User: The target is an HDOD domain-containing protein from Gammaproteobacteria.

Target sequence: MAIDATEVPDLVEQMPAFPQGVTKVLDLASRPDCAPKALVQVIEHDPVMTMKVLKLVNSAYFGLSRPINSINHGVVYVGINTIKNLALSIAAIGMLPKSNKAGLDMNQFLAHSLGVASVAKLLATHLGVPDKDATDFFVAGLLHDFGKVVLAQFKSDEFRLCLDQAAEQERSLHEVELESQGISHDEIGGRLAEVWKLPPALAHAIHHHHHPEHGAEDLGDGMCEAVFAANQIVRTLGFGDAGNPVIAEFPPLVSERFGNDLSGLMSVLGDLSGEMEKARLFTQL

Starting minibinder: RRRRRRRRRRRISSLLTRRQRRRLRRHVRQVVKQYRRARRKGWSRSKARRTQRNALIFFFADVLGLDDDEIEELFEEYEDELADF

Model: All structures and binding effects here are computed predictions that would take experiments to confirm.

User: Characterise the effect of the binder mutations Q30E, K33R and F58R. Q30 touches target P245 and I247, K33 has no steady contact, and F58 nestles against target L237, F239, S273 and M276.

Model: Unfavourable: predicted binding suffers greatly, and no reliable bound structure emerges. Putting arginine's charge into the largely hydrophobic site around F58 is a plausible cause, though the mutations are not tested separately.

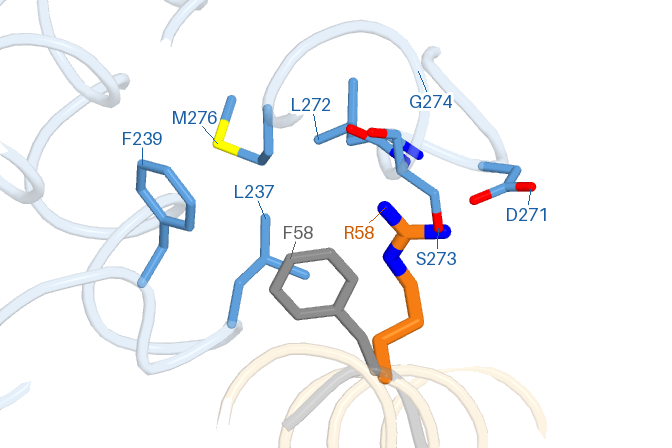
F58R overlaid on the earlier pose near target L237, F239 and M276, with the old side chain gray, the new one orange and target residues blue. Dashes in these pictures mark polar contacts in a single prediction; only those that persist from model to model count as bonds in the text.

User: If we introduce R26Q, R37L, K41Y and K47D, should we expect improvement? R26 touches target A167, R37 and K41 form salt bridges with target E249, and K47 grazes target S267.

Model: No, expect a steep decline. This candidate cannot be placed with confidence. Every mutation removes a positive charge, which probably weakens attraction to an acidic surface.

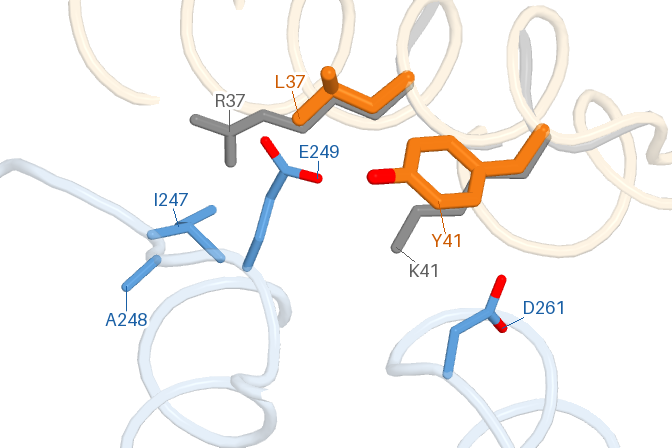
K41Y and R37L overlaid on the earlier pose near target I247, E249 and D261.

User: Where does a candidate with R37A, K41V and F58W stand relative to the baseline? It replaces both partners of target E249 and the ring beside target F239.

Model: Far behind in predicted binding, with no dependable pose. Alanine and valine cannot form salt bridges, and tryptophan may be too bulky for the site.

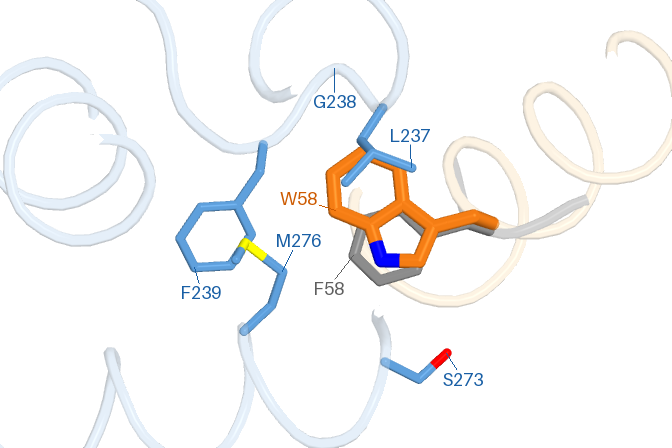
F58W overlaid on the earlier pose near target L237, F239 and M276.

User: Would R26L, R29Q and K41R make a stronger or weaker binder? R26 hydrogen-bonds to the backbone of target A167, while R29 and K41 pair with target E170 and E249, respectively.

Model: Weaker, by prediction. L26 rests on target E170, which Q29 only brushes, and R41 forms salt bridges with target E249 and D261. The lost bonds to A167 and E170 may outweigh the added bridge.

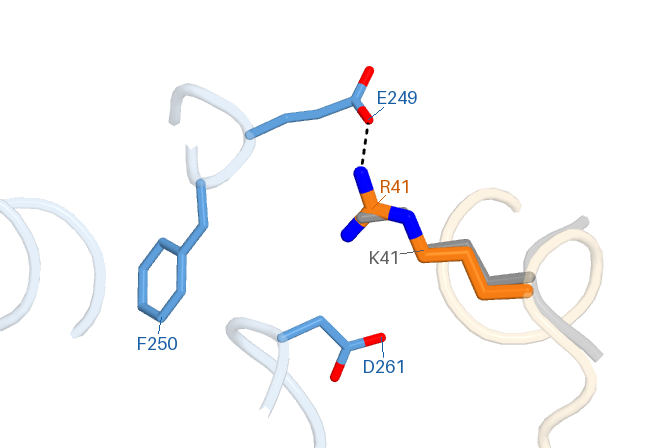
K41R beside target E249, F250 and D261.

User: True or false: A38L, K41R and D62N would cost some binding. K41 pairs with target E249, while A38 and D62 just reach target S263 and R280, respectively.

Model: True, and the predicted loss is large. N62 hydrogen-bonds to target S273, L38 still only grazes target S263, and R41 touches E249 without a salt bridge. Contacts shift elsewhere, with binder R23 and Q34 each losing a bond to the target backbone. The larger leucine might disturb how the helix sits, but the cause is unclear.

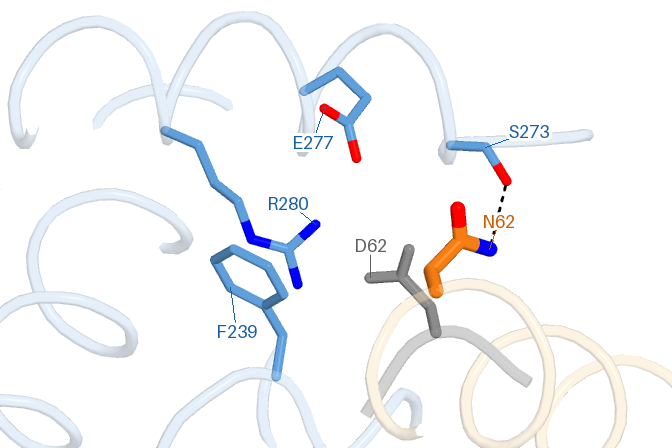
D62N beside target F239, S273 and R280.

User: Do R23K, Q34L and A55T improve complementarity? R23 hydrogen-bonds to target Q108, G238 and G240, Q34 bonds to the backbone of target I247, and A55 touches target T236.

Model: Yes, predicted binding improves, and this candidate becomes the baseline. K23 keeps those hydrogen bonds, L34 lies against target T236 and I247, and T55 stays on T236. Binder K41 gains a salt bridge to target D261 as binder W43 lets go of it. Leucine's hydrophobic packing may help, though no mutation can take sole credit.

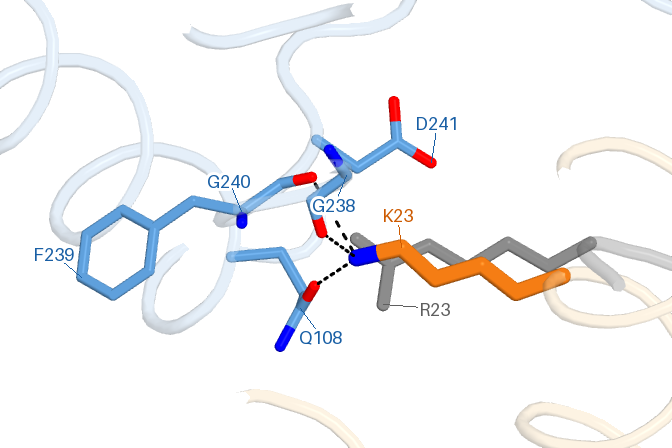
R23K beside target Q108, G238 and G240.

User: Characterise the effect of H27N, L34M and D62H. H27 sits against target T236 and L237, L34 against target T236 and I247, and D62 makes a backbone hydrogen bond with target R280.

Model: Unfavourable: modelled binding suffers. N27 keeps a hydrogen bond to the T236 backbone but loses the ring's packing, M34 trades I247 for target L262, and H62 adds a bond to target S273. The lost packing may matter, as may the loss of binder K41's bridge to target E249.

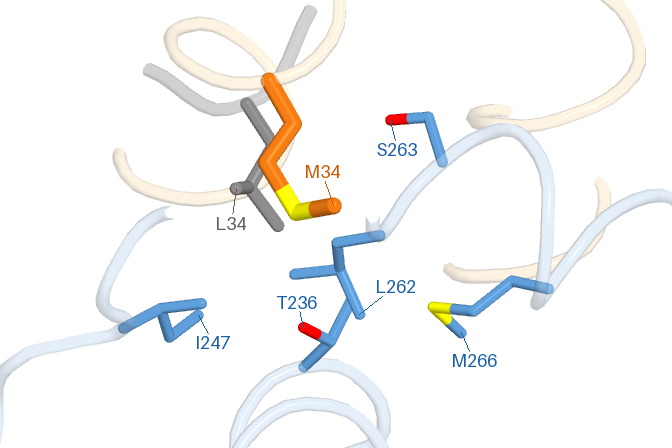
L34M beside target T236, I247 and L262.

User: Should we expect improvement from K23E, V31T and R37Q? K23 bonds to target Q108, G238 and G240, V31 skims target T236, and R37 pairs with target E249.

Model: No, expect a sharp decline, with no convincing bound arrangement. Glutamate cannot donate lysine's hydrogen bonds and may repel nearby target D241, while glutamine gives up the charge suited to E249.

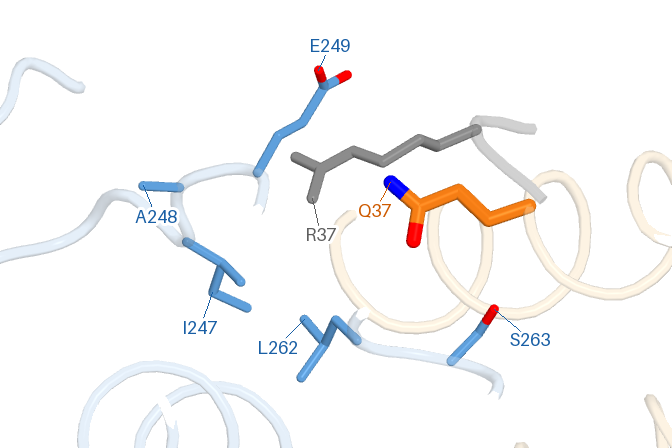
R37Q near target I247 and E249.

User: Where do Q30N, T55P and F58Y leave us relative to the baseline? Q30 contacts target P245 and I247, T55 touches target T236, and F58 occupies the patch around target F239.

Model: Far behind, the predictions say, and the pose is uncertain. Proline probably disrupts the binder's second helix, and tyrosine's hydroxyl may be costly to bury.

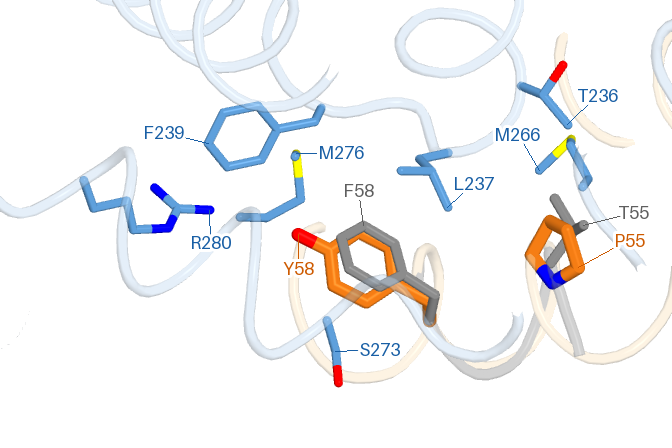
F58Y and T55P near target T236, L237, F239 and M276.

User: With R1L, F59Y, I71V and F85V, is the binder stronger or weaker? Of these positions, only F59 has a steady contact, with target G238.

Model: Stronger, as computed, so these mutations join the baseline. Y59 stays on G238 and the others still make no steady contact. Binder K23 exchanges its bonds to target Q108 and G238 for a salt bridge with target D241, binder R26 settles against target E170 and P245, and binder R19 loses a bridge to target D105. These shifts do not reveal which mutation helps.

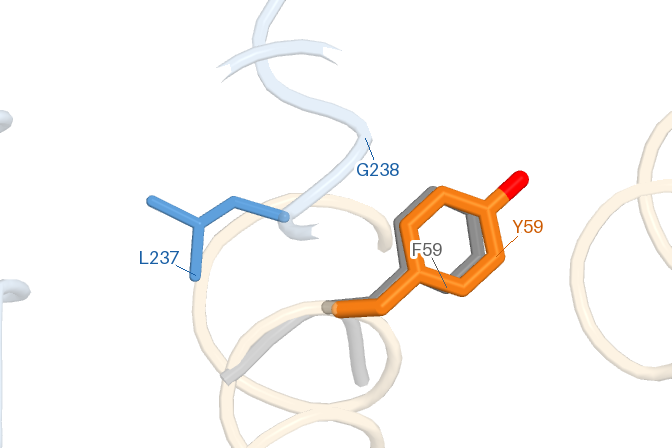
F59Y beside target L237 and G238.

User: True or false: Q30M, R37E and V63L would cost binding. Q30 bonds to the target backbone at P245 and I247, R37 pairs with target E249, and V63 touches target G238.

Model: True, a heavy loss is predicted, with no trustworthy pose. E37 likely repels E249, and methionine cannot replace glutamine's hydrogen bonds.

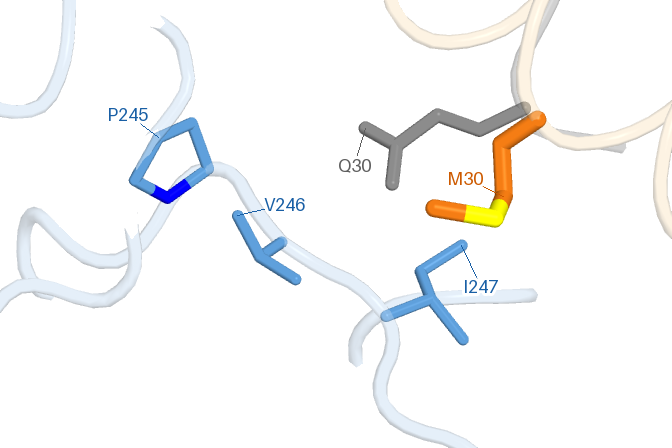
Q30M overlaid on the earlier pose near target P245, V246 and I247.

User: Do V32A, Y35F and Y78F improve the fit? Y35 leans on target S263, while V32 and Y78 have no lasting target contact.

Model: Predicted binding does improve, and all three carry forward. F35 still leans on S263, and the unchanged contacts do not explain the gain. The binder's own helices may pack better.

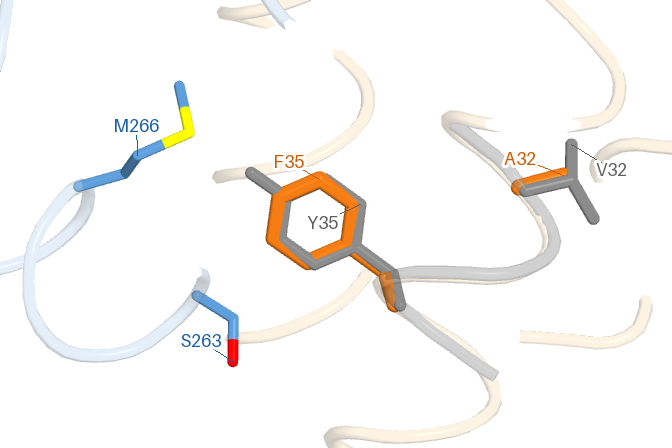
Y35F and V32A with target S263 and M266.

User: Characterise the effect of I12V, R21Q, K33R and D80E, all at binder positions without steady target contact.

Model: Neutral: predicted binding is essentially unaltered, and the baseline stays. The new side chains do not engage the target either, which probably explains the tolerance.

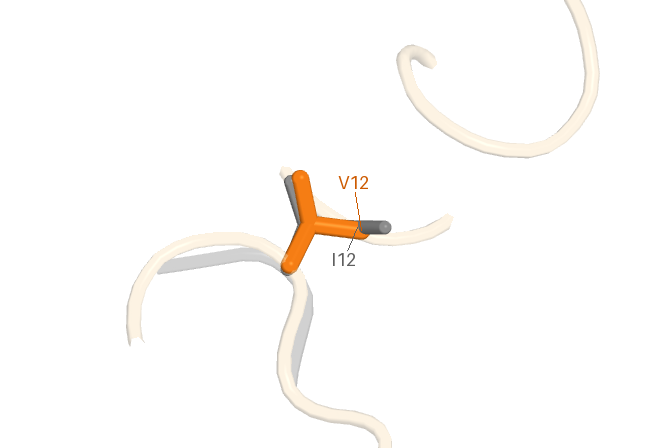
I12V, with no target residue close enough to draw.

User: Should R8V, Q30N, K33R and T55V improve the binder? Q30 bonds to target P245 and I247, T55 touches target T236, and R8 and K33 have no steady partner.

Model: No, expect no meaningful change, so the baseline holds. N30 keeps only the P245 bond, V55 stays on T236, and binder D62 gains a backbone bond with target R280. Retaining an amide at 30 and a small branched side chain at 55 seems sufficient. This suggests T55P or F58Y drove the earlier decline involving Q30N.

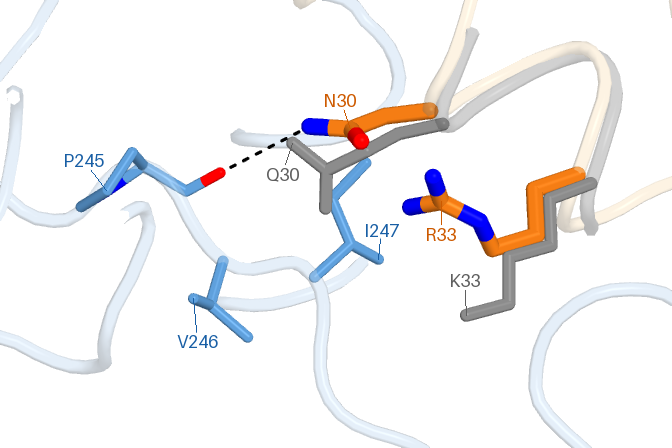
Q30N and K33R with target P245, V246 and I247.

User: Where does a candidate with R19H, L34N and A38Q stand? L34 presses against target L262 and S263, while R19 and A38 lightly touch target D164 and S263, respectively.

Model: Far behind the baseline in predicted binding, without a settled pose. Polar asparagine likely sacrifices leucine's packing, and glutamine may crowd position 38, as leucine may have done.

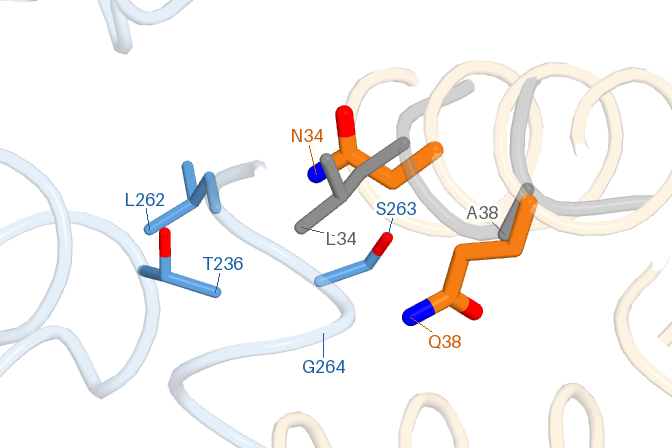
L34N and A38Q overlaid on the earlier pose near target T236, L262 and S263.

User: Which design is best overall, and what does this target want?

Model: The best carries R1L, R23K, V32A, Q34L, Y35F, A55T, F59Y, I71V, Y78F and F85V. It is predicted to bind far better than the start, with a confidently modelled interface.

Its sequence: LRRRRRRRRRRISSLLTRRQRRKLRRHVRQVAKLFRRARRKGWSRSKARRTQRNTLIFYFADVLGLDDDEVEELFEEFEDELADV

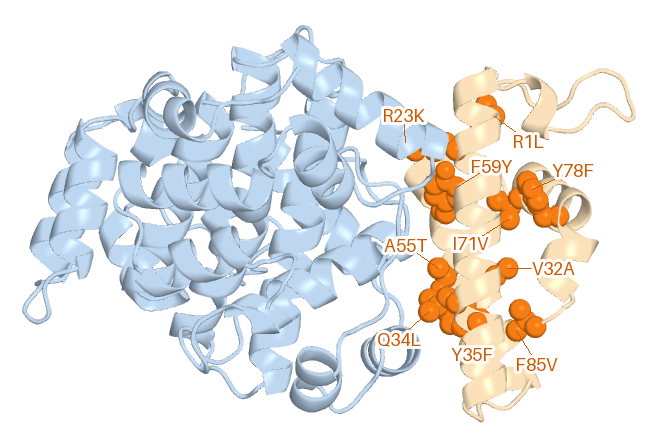
The final complex, with the target pale blue, the binder pale orange and side chains that differ from the start as orange spheres.

The predictions favor positive side chains along the binder's first helix, facing the target's acids: K23 with D241, R29 with E170, R37 with E249 and K41 with D261. Between them, binder H27 and an amide at 30 hydrogen-bond to the target backbone, while binder L34, F35 and W43 gather around target S263.

On the second helix, they favor phenylalanine at 58 against target L237, F239 and M276, threonine or valine at 55 against target T236, and an aromatic ring at 59 over target G238.

Because the mutations come in groups, individual preferences remain inferences. Still, the predictions argue against acids at binder positions 23 or 37, losing the positive charge at 37, asparagine at 34, bulk at 38, proline at 55 and replacing F58, even with another aromatic residue.